Nanobody design against the methyltransferase TrmO

The target is TrmO, a tRNA (N6-threonylcarbamoyladenosine(37)-N6)-methyltransferase from an unclassified Candidatus Bathyarchaeota archaeon. The sequence used may be a single domain of the enzyme. The binder is a 121-residue nanobody.

Target sequence: MRGEVCFIGKVTRVEEDLSTIEVLPEYRDGLYRLSEHKHIVVLYWFHLRDDKKHRGTLQVVPRRHGETELRGVFASHSPSRPNPIGLTEVELLSVEGCTLTVRGLDALVDSPIVDIKPVSKGEDR

Starting nanobody: QVQLVESGGGLVQAGGSLRLSCAASGFTSKIIARYWYRQAPGKEREWVAAIYERGDSTRYADSVKGRFTISRDNAKNTVYLQMNSLKPEDTAVYYCNVFTVSRGGKVEKYWGQGTQVTVSA

Predicted complex (target, then binder):
Amino acid sequence: MRGEVCFIGKVTRVEEDLSTIEVLPEYRDGLYRLSEHKHIVVLYWFHLRDDKKHRGTLQVVPRRHGETELRGVFASHSPSRPNPIGLTEVELLSVEGCTLTVRGLDALVDSPIVDIKPVSKGEDR
Amino acid sequence: QVQLVESGGGLVQAGGSLRLSCAASGFTSKIIARYWYRQAPGKEREWVAAIYERGDSTRYADSVKGRFTISRDNAKNTVYLQMNSLKPEDTAVYYCNVFTVSRGGKVEKYWGQGTQVTVSA
Repeated sequence: MRGEVCFIGKVTRVEEDLSTIEVLPEYRDGLYRLSEHKHIVVLYWFHLRDDKKHRGTLQVVPRRHGETELRGVFASHSPSRPNPIGLTEVELLSVEGCTLTVRGLDALVDSPIVDIKPVSKGEDR
Repeated sequence: QVQLVESGGGLVQAGGSLRLSCAASGFTSKIIARYWYRQAPGKEREWVAAIYERGDSTRYADSVKGRFTISRDNAKNTVYLQMNSLKPEDTAVYYCNVFTVSRGGKVEKYWGQGTQVTVSA
């Protein structure tokens, strides 16, 4: 069973803790009122892990903080997983046309953007 | 003509305080983040503090947390670094760094010339 994902944009610059996301022009209307939210969730693609080996990985030993035990990829943040999707809550600093500037995104330059959502906790006033 | 001018550096005894200023002028694009960096002799430049224009959030390097405070005065287009409880290891040239975004979404980065801070034992 498969669905389709359409990338809506790309990380075009990473500098310091700031990242620039360019949203494709055909999705511009989806950004309407996004700037009302101080925090958003960015779903992005681990494009360097989008191959048969990494997508076939179901168990890992996470490399963070001295982890030594095998875990399922769904019980980890491993970018090696069936759908190489990253998820990060970020601070939205600016929306200018189709260009977002965010703080705290851990995606590499050239990472495709899968989706953008507001933080559902209601703290963006 | 974009300018960033740091001031407030100098010689101070350990345990003392200094306040650095970075005045910004000539900017036509929106400033979205302001940073302080420092570079000690023989070392790589390291990040010290950040303030973001939106929400007044601030961040600090672990080595200065609790001792340094970044703040801004938007009317004067100036960012400050209040440095308290100074130590000899805080001796460095301190640099102001500013990021802007244009209406077209272009992000630009600007550096000041630096101001010397010397903390004597």

The site on the target consists mostly of strands, which carry Arg13, Glu15, Leu18, Thr20, Glu91 through Ser94, Glu96, Thr99, Thr101 and Arg103. Loops add Glu16, Asp17, His37 and Lys38, while Ser35 and Glu36 are helical. Numbering runs sequentially along each chain and follows no antibody scheme.

All structures and binding outcomes here are computational predictions, not measured results. Each trial mutates the running best, initially the starting nanobody, and is compared with it.

Trial 1. Ser102→His and Gly104→Ser enlarge two small residues in the nanobody's CDR3. The model cannot place the starting design reliably on the target, so neither has a known contact. The variant ranks lower and is dropped. Its placement is just as uncertain, leaving no structural explanation.

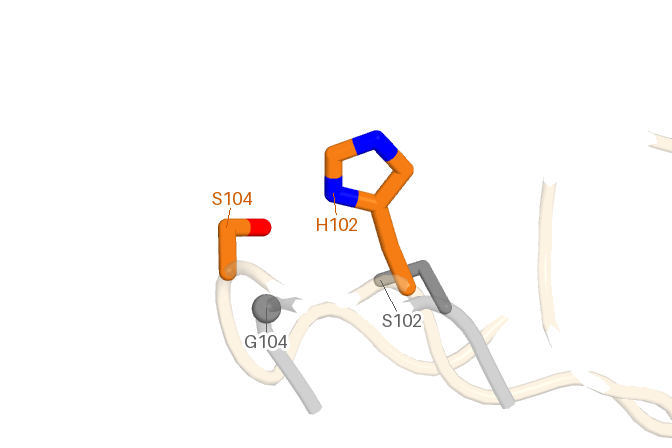
Ser102→His and Gly104→Ser, with no target residue near enough to draw; close-ups show old side chains in gray, new ones in orange and target residues in blue. Only one of the repeated predictions is pictured each time, with dashes for its possible hydrogen bonds; the description keeps to bonds found in a majority of the models.

Trial 2. Arg54→Asn removes a positive charge from CDR2, and Val101→Gln makes a CDR3 position polar. Neither original residue has an established partner. Predicted affinity is lower, and the starting design stays. Again there is no dependable pose from which to read a cause.

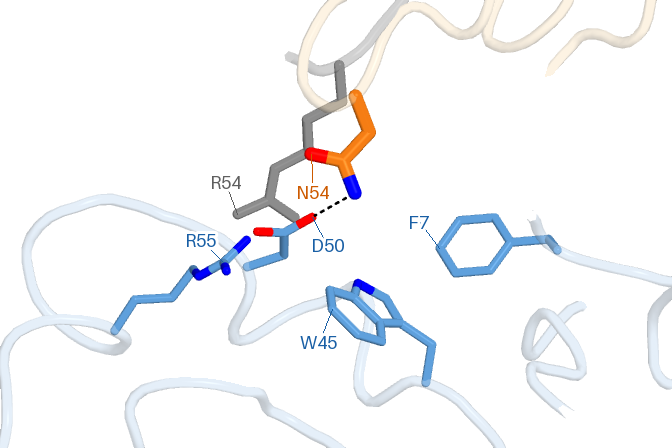
Arg54→Asn, with the old binder laid onto the new pose, near target Phe7, Trp45, Asp50 and Arg55.

Trial 3. Ile32→Tyr in CDR1 and Val101→Arg in CDR3 replace branched hydrophobic residues, whose contacts are unknown, with larger and more polar ones. The calculation disfavors the pair, which is discarded. The nanobody still finds no definite position, so contacts cannot say why.

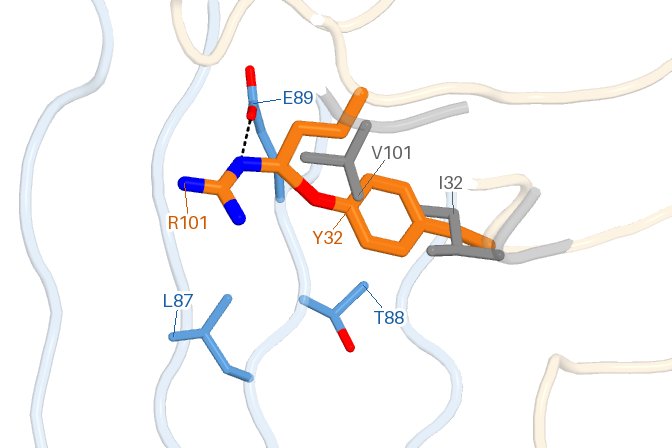
Ile32→Tyr and Val101→Arg, with the old binder laid onto the new pose, near target Leu87, Thr88 and Glu89.

Trial 4. Phe99→Tyr adds a hydroxyl to one CDR3 side chain and Val107→Leu lengthens another, neither having a defined contact beforehand. The variant ranks far higher and becomes the running best. A credible pose now emerges. Tyr99 rests against the target's Glu15, Glu16 and Leu18. Leu107 lies against target Arg13, Glu15 and Leu18 and forms a backbone hydrogen bond with Arg13. Plausibly, the two cover the hydrophobic Leu18 together, with tyrosine suiting the acidic surroundings better than phenylalanine. Their separate contributions are unknown.

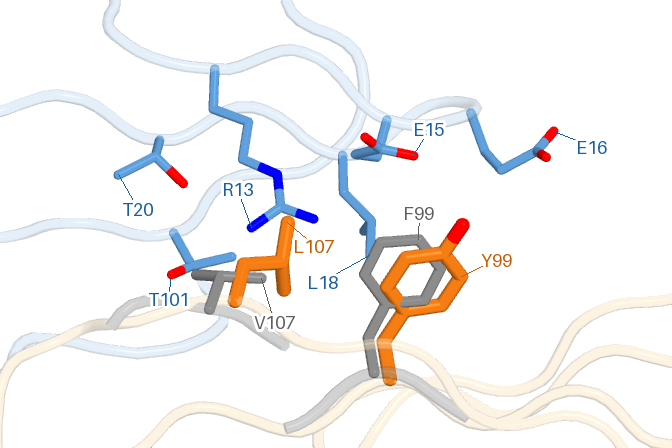
Phe99→Tyr and Val107→Leu beside target Arg13, Glu15, Glu16, Leu18, Thr20 and Thr101.

Trial 5. Tyr52→Asn and Tyr99→Met remove two aromatic rings. In CDR2, Tyr52 hydrogen-bonds to target Asp17 and leans on Leu93 and Arg103, while in CDR3 Tyr99 covers target Glu15, Glu16 and Leu18. By the model, this variant is much less likely to bind, and it is set aside. The pose becomes unreliable. Asparagine is probably too short to do the tyrosine's work, and methionine offers neither a flat face nor a hydroxyl, but either loss could be responsible.

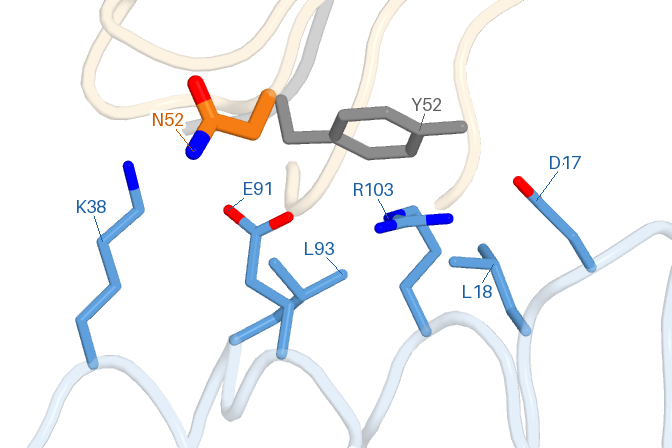
Tyr52→Asn, with the variant laid onto the earlier pose, among target Asp17, Leu18, Lys38, Glu91, Leu93 and Arg103.

Trial 6. Tyr52→His puts a smaller ring at the position touching target Asp17, Leu93 and Arg103. Ser102→Ala trims a CDR3 residue that only grazes target Glu96. The combination is computed to be strongly unfavorable and is not kept. No trustworthy placement remains. Since Ser102 has so little contact, suspicion falls on the histidine, which may not reach Asp17 as the tyrosine hydroxyl does.

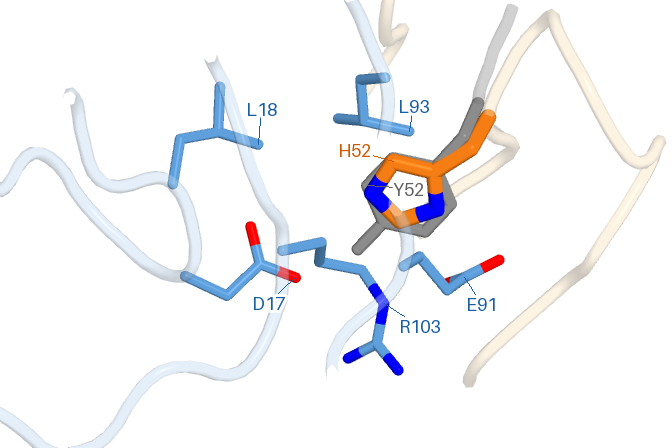
Tyr52→His among target Asp17, Leu18, Glu91, Leu93 and Arg103.

Trial 7. Ser102→Gly, on its own, removes the side chain that grazes target Glu96. Predicted affinity is essentially unchanged, so the running best retains serine. The glycine still brushes Glu96, and the nanobody's Gly104 gains a backbone hydrogen bond to target Thr99 with no evident benefit. The serine hydroxyl appears dispensable, which strengthens the case against the histidine in trial 6.

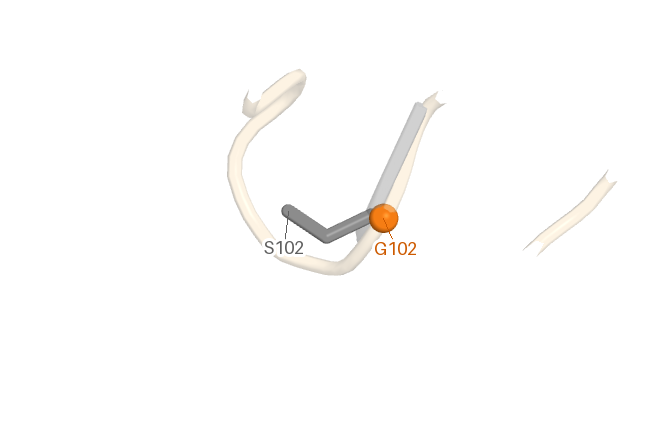
Ser102→Gly, with no target residue close enough to be drawn.

Trial 8. Lys30→Arg changes a CDR1 residue that lightly touches target Leu93, and Ser57→Thr adds a methyl to a CDR2 residue hydrogen-bonded to target Glu91. The variant ranks about level with the running best, and neither mutation is carried forward. Arg30 makes a hydrogen bond to target Ser94 and a salt bridge with Glu96. Thr57 keeps the bond to Glu91 and also nestles against it. Added polar contacts need not pay, perhaps because they replace good interactions with water.

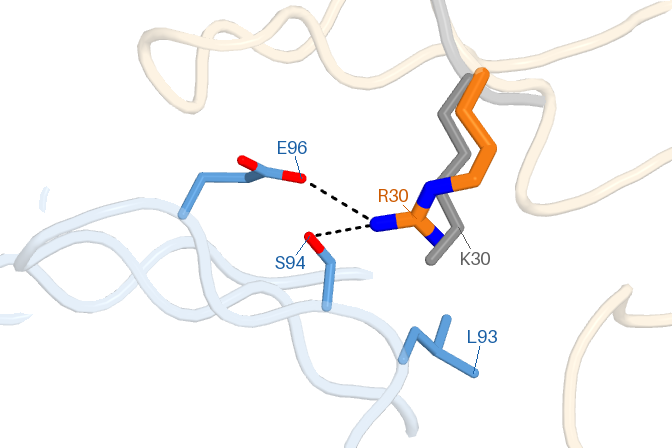
Lys30→Arg near target Leu93, Ser94 and Glu96.

Trial 9. Lys30→Tyr, alone, swaps the flexible, positive side chain near target Leu93 for a neutral ring. Predicted affinity falls sharply, and lysine stays. The model can no longer settle on a pose. Despite its slight contact, this position matters. Given that arginine is tolerated, it may need a positive charge near the target's Glu96, or it may accommodate a rigid ring poorly.

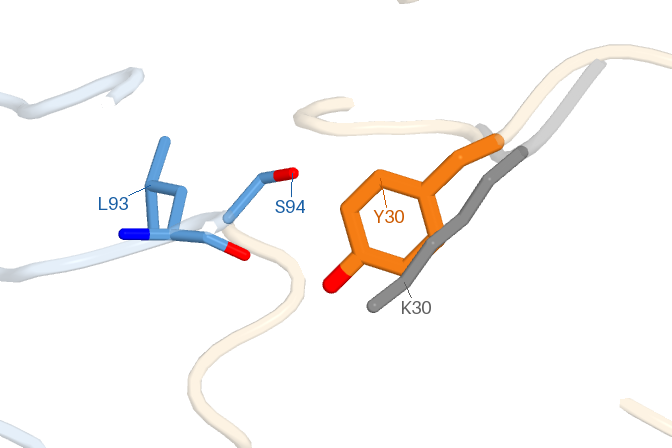
Lys30→Tyr, with the variant laid onto the earlier pose, near target Leu93 and Ser94.

Trial 10. Tyr52→His is now paired with Gly105→Glu. The tyrosine touches target Asp17, Leu93 and Arg103, and the CDR3 glycine skims target Thr20, Glu96 and Thr99. The calculation heavily disfavors this variant, and it is dropped. The docking is again uncertain. Histidine is common to this trial and trial 6, although a new carboxylate near the target's Glu96 could add repulsion of its own.

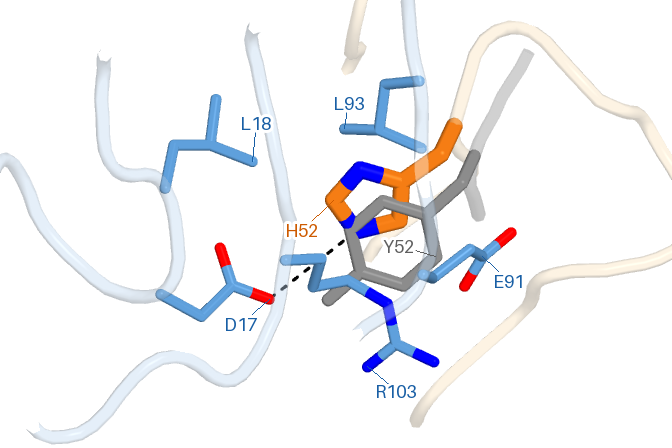
Tyr52→His with target Asp17, Leu18, Glu91, Leu93 and Arg103 around it.

Trial 11. Tyr52→Phe removes the hydroxyl from the residue bonded to target Asp17. Arg54→Glu reverses the charge of a CDR2 residue that hydrogen-bonds to the backbone of target Ser35, His37 and Leu92 and lies against Lys38. The pair ranks far lower and is discarded. No convincing pose survives. Arginine can donate hydrogen bonds to backbone carbonyls, whereas a glutamate side chain cannot, and phenylalanine has no group to bond with Asp17. Either change could account for the result.

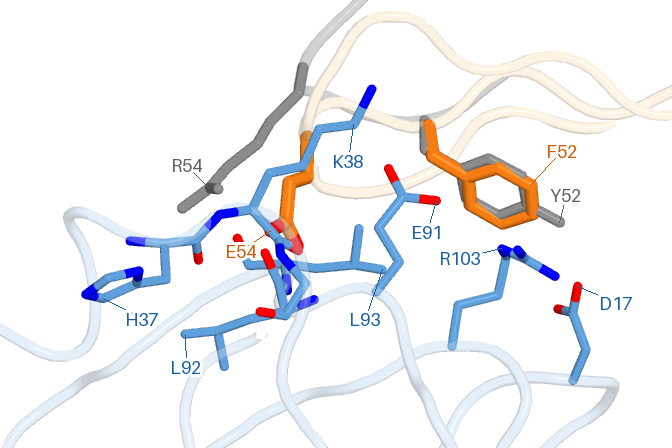
Tyr52→Phe and Arg54→Glu, with the variant laid onto the earlier pose, near target Asp17, His37, Lys38, Leu92, Leu93 and Arg103.

Trial 12. Ile32→Val removes one carbon from a CDR1 residue that sits against target Leu93 and Thr101. This mutation is computed to be favorable, and the variant becomes the running best. Val32 keeps the contact with Leu93 but not with Thr101. Elsewhere on the nanobody, Leu107 gains contact with target Thr20, and Arg54 loses contact with target Lys38. The smaller side chain may let the nanobody seat more comfortably while keeping its hydrophobic partner.

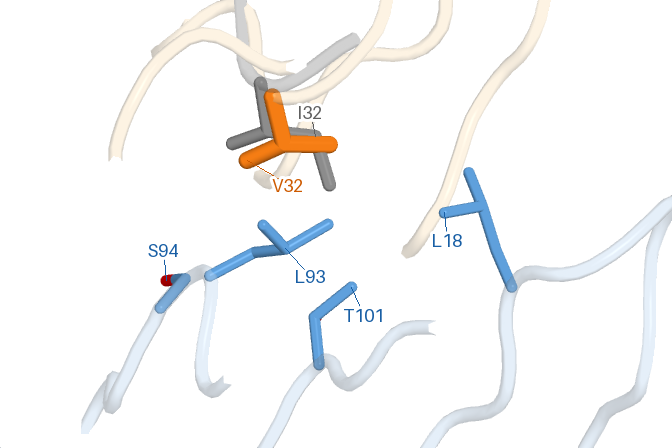
Ile32→Val beside target Leu18, Leu93, Ser94 and Thr101.

Trial 13. Glu53→Met neutralizes a CDR2 residue with no consistent target contact, and Gly104→Thr adds a side chain where CDR3 just brushes target Thr99. Predicted affinity is higher, and both mutations enter the running best. Met53 likewise has no steady partner, and Thr104 only grazes target Glu96 and Thr99. The nanobody's Lys30, however, gains a salt bridge with target Glu96, and Arg54 regains target Lys38. The benefit seems indirect, perhaps from less negative charge facing an acidic site or from a stiffer CDR3. Neither mutation can be credited alone.

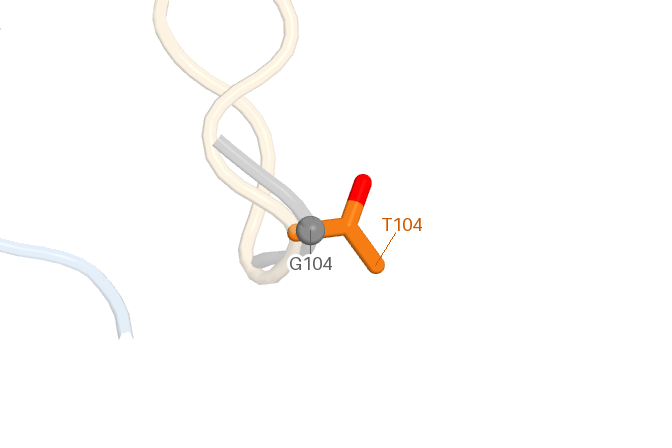
Gly104→Thr, with no target residue within drawing range.

Trial 14. Arg54→Met replaces the residue that bonds to the backbone of target Ser35, His37 and Leu92 and rests on Lys38 and Leu93. Gly105→Ser enlarges a residue skimming target Glu96 and Thr99. The model rates binding as far less likely, so the running best stands. The pose loses its definition. Methionine is long but cannot donate side-chain hydrogen bonds, suggesting, as trial 11 does, that arginine's charged tip matters. Losing the glycine may also contribute.

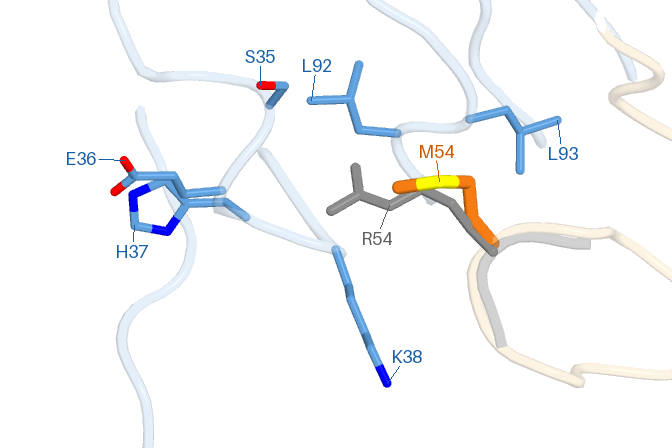
Arg54→Met near target Ser35, Glu36, His37, Lys38, Leu92 and Leu93.

Trial 15. Ser57→Thr alters the hydrogen-bond partner of target Glu91. Leu107→Lys puts a charge on the residue that lies against target Glu15 and Leu18 and makes a backbone hydrogen bond with Arg13. The variant ranks much lower and is not retained. Its position on the target is unresolved. Threonine is tolerated in trial 8, so lysine is the likelier cause. Even with Glu15 nearby, it may cover Leu18 poorly and be repelled by Arg13.

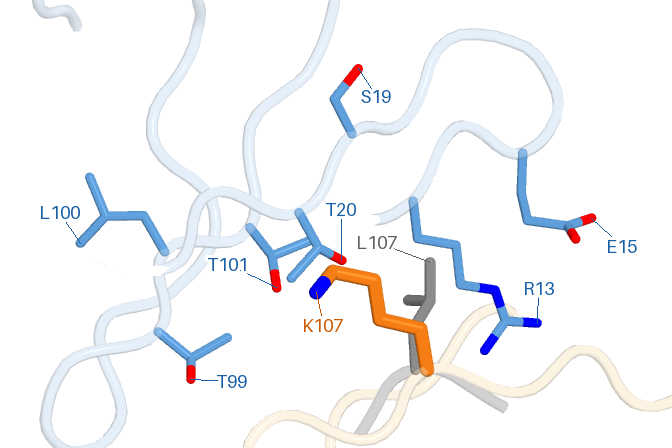
Leu107→Lys, with the variant laid onto the earlier pose, near target Arg13, Glu15, Thr20 and Thr101.

Trial 16. Arg59→Gln neutralizes a CDR2 residue that lies against target Arg103 despite their like charges. Tyr99→Lys replaces the ring covering target Glu15, Glu16 and Leu18. The calculation strongly disfavors the pair, and both are dropped. The model gives no secure pose. Both changes look sensible by charge alone, but the ring's packing may be worth more than a lysine near glutamates, which agrees with trial 5. Arg59 may also supply useful contact.

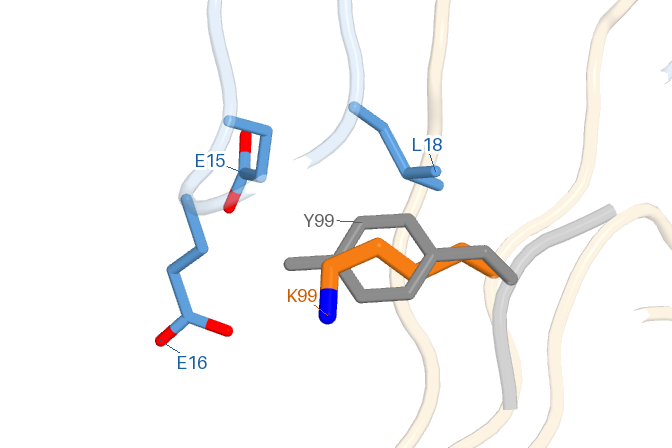
Tyr99→Lys beside target Glu15, Glu16 and Leu18.

Trial 17. Ser57→Glu changes the residue hydrogen-bonded to target Glu91, and Gly105→Thr adds a branched side chain beside target Glu96 and Thr99. Predicted affinity is far lower, leaving the running best as it is. The placement is once more in doubt. Glutamate probably trades a hydrogen bond for repulsion from Glu91. Every variant that replaces Gly105 also ranks far lower, though each carries another suspect mutation.

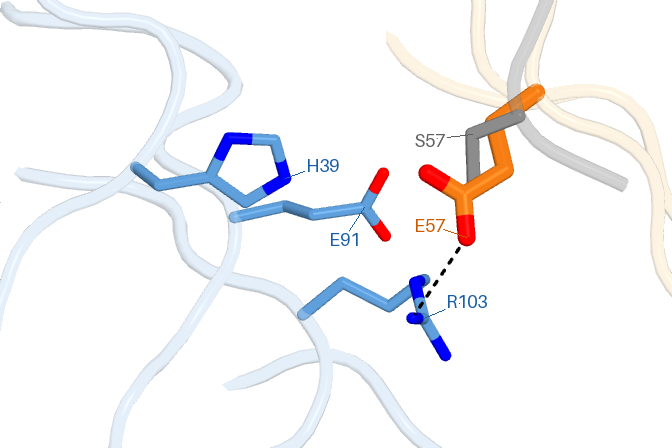
Ser57→Glu near target His39, Glu91 and Arg103.

The best design overall is that of trial 13, which carries Ile32→Val, Glu53→Met, Phe99→Tyr, Gly104→Thr and Val107→Leu. It ranks far higher than the start, and its predicted interface is moderately confident.

Final nanobody: QVQLVESGGGLVQAGGSLRLSCAASGFTSKIVARYWYRQAPGKEREWVAAIYMRGDSTRYADSVKGRFTISRDNAKNTVYLQMNSLKPEDTAVYYCNVYTVSRTGKLEKYWGQGTQVTVSA

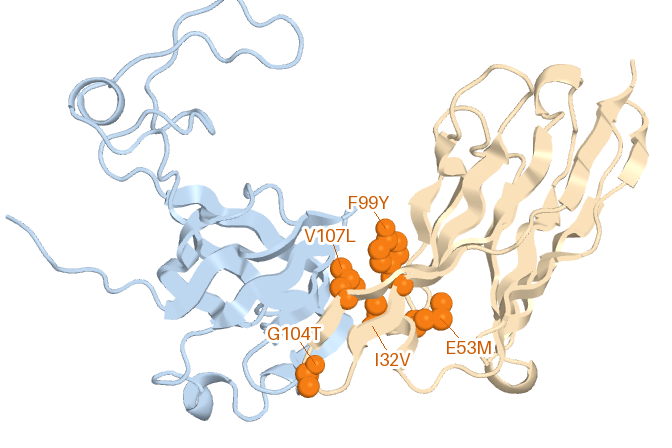
The whole final complex, with the target in pale blue, the binder in pale orange and side chains that differ from the start as orange spheres.

Against this target, the predictions favor covering Leu18 and Leu93 while pairing the polar groups around them. In CDR3, that means tyrosine at 99 and leucine at 107 over the target's Glu15 and Leu18. In CDR2, they favor tyrosine at 52 to span target Asp17, Leu93 and Arg103, arginine at 54 to bond with the target backbone, and a small hydroxyl side chain at 57 for target Glu91. In CDR1, they favor a compact valine at 32 against target Leu93 and a flexible, positive residue at 30 near target Glu96. Met53 and Thr104 are favored as a pair.

Other modelled contacts are untested by mutation. The nanobody's Ala33 meets target Leu18, its Tyr35 and framework Tyr37 hydrogen-bond to target Asp17 and Glu16 respectively, and its Lys109 forms a salt bridge with target Glu15.

The predictions argue against tyrosine at nanobody position 30. With less certainty, because the mutations come in pairs, they also argue against replacing Tyr52, Arg54 or Gly105, placing an acid at 57, or giving up the packing at 99 and 107 for a positive charge.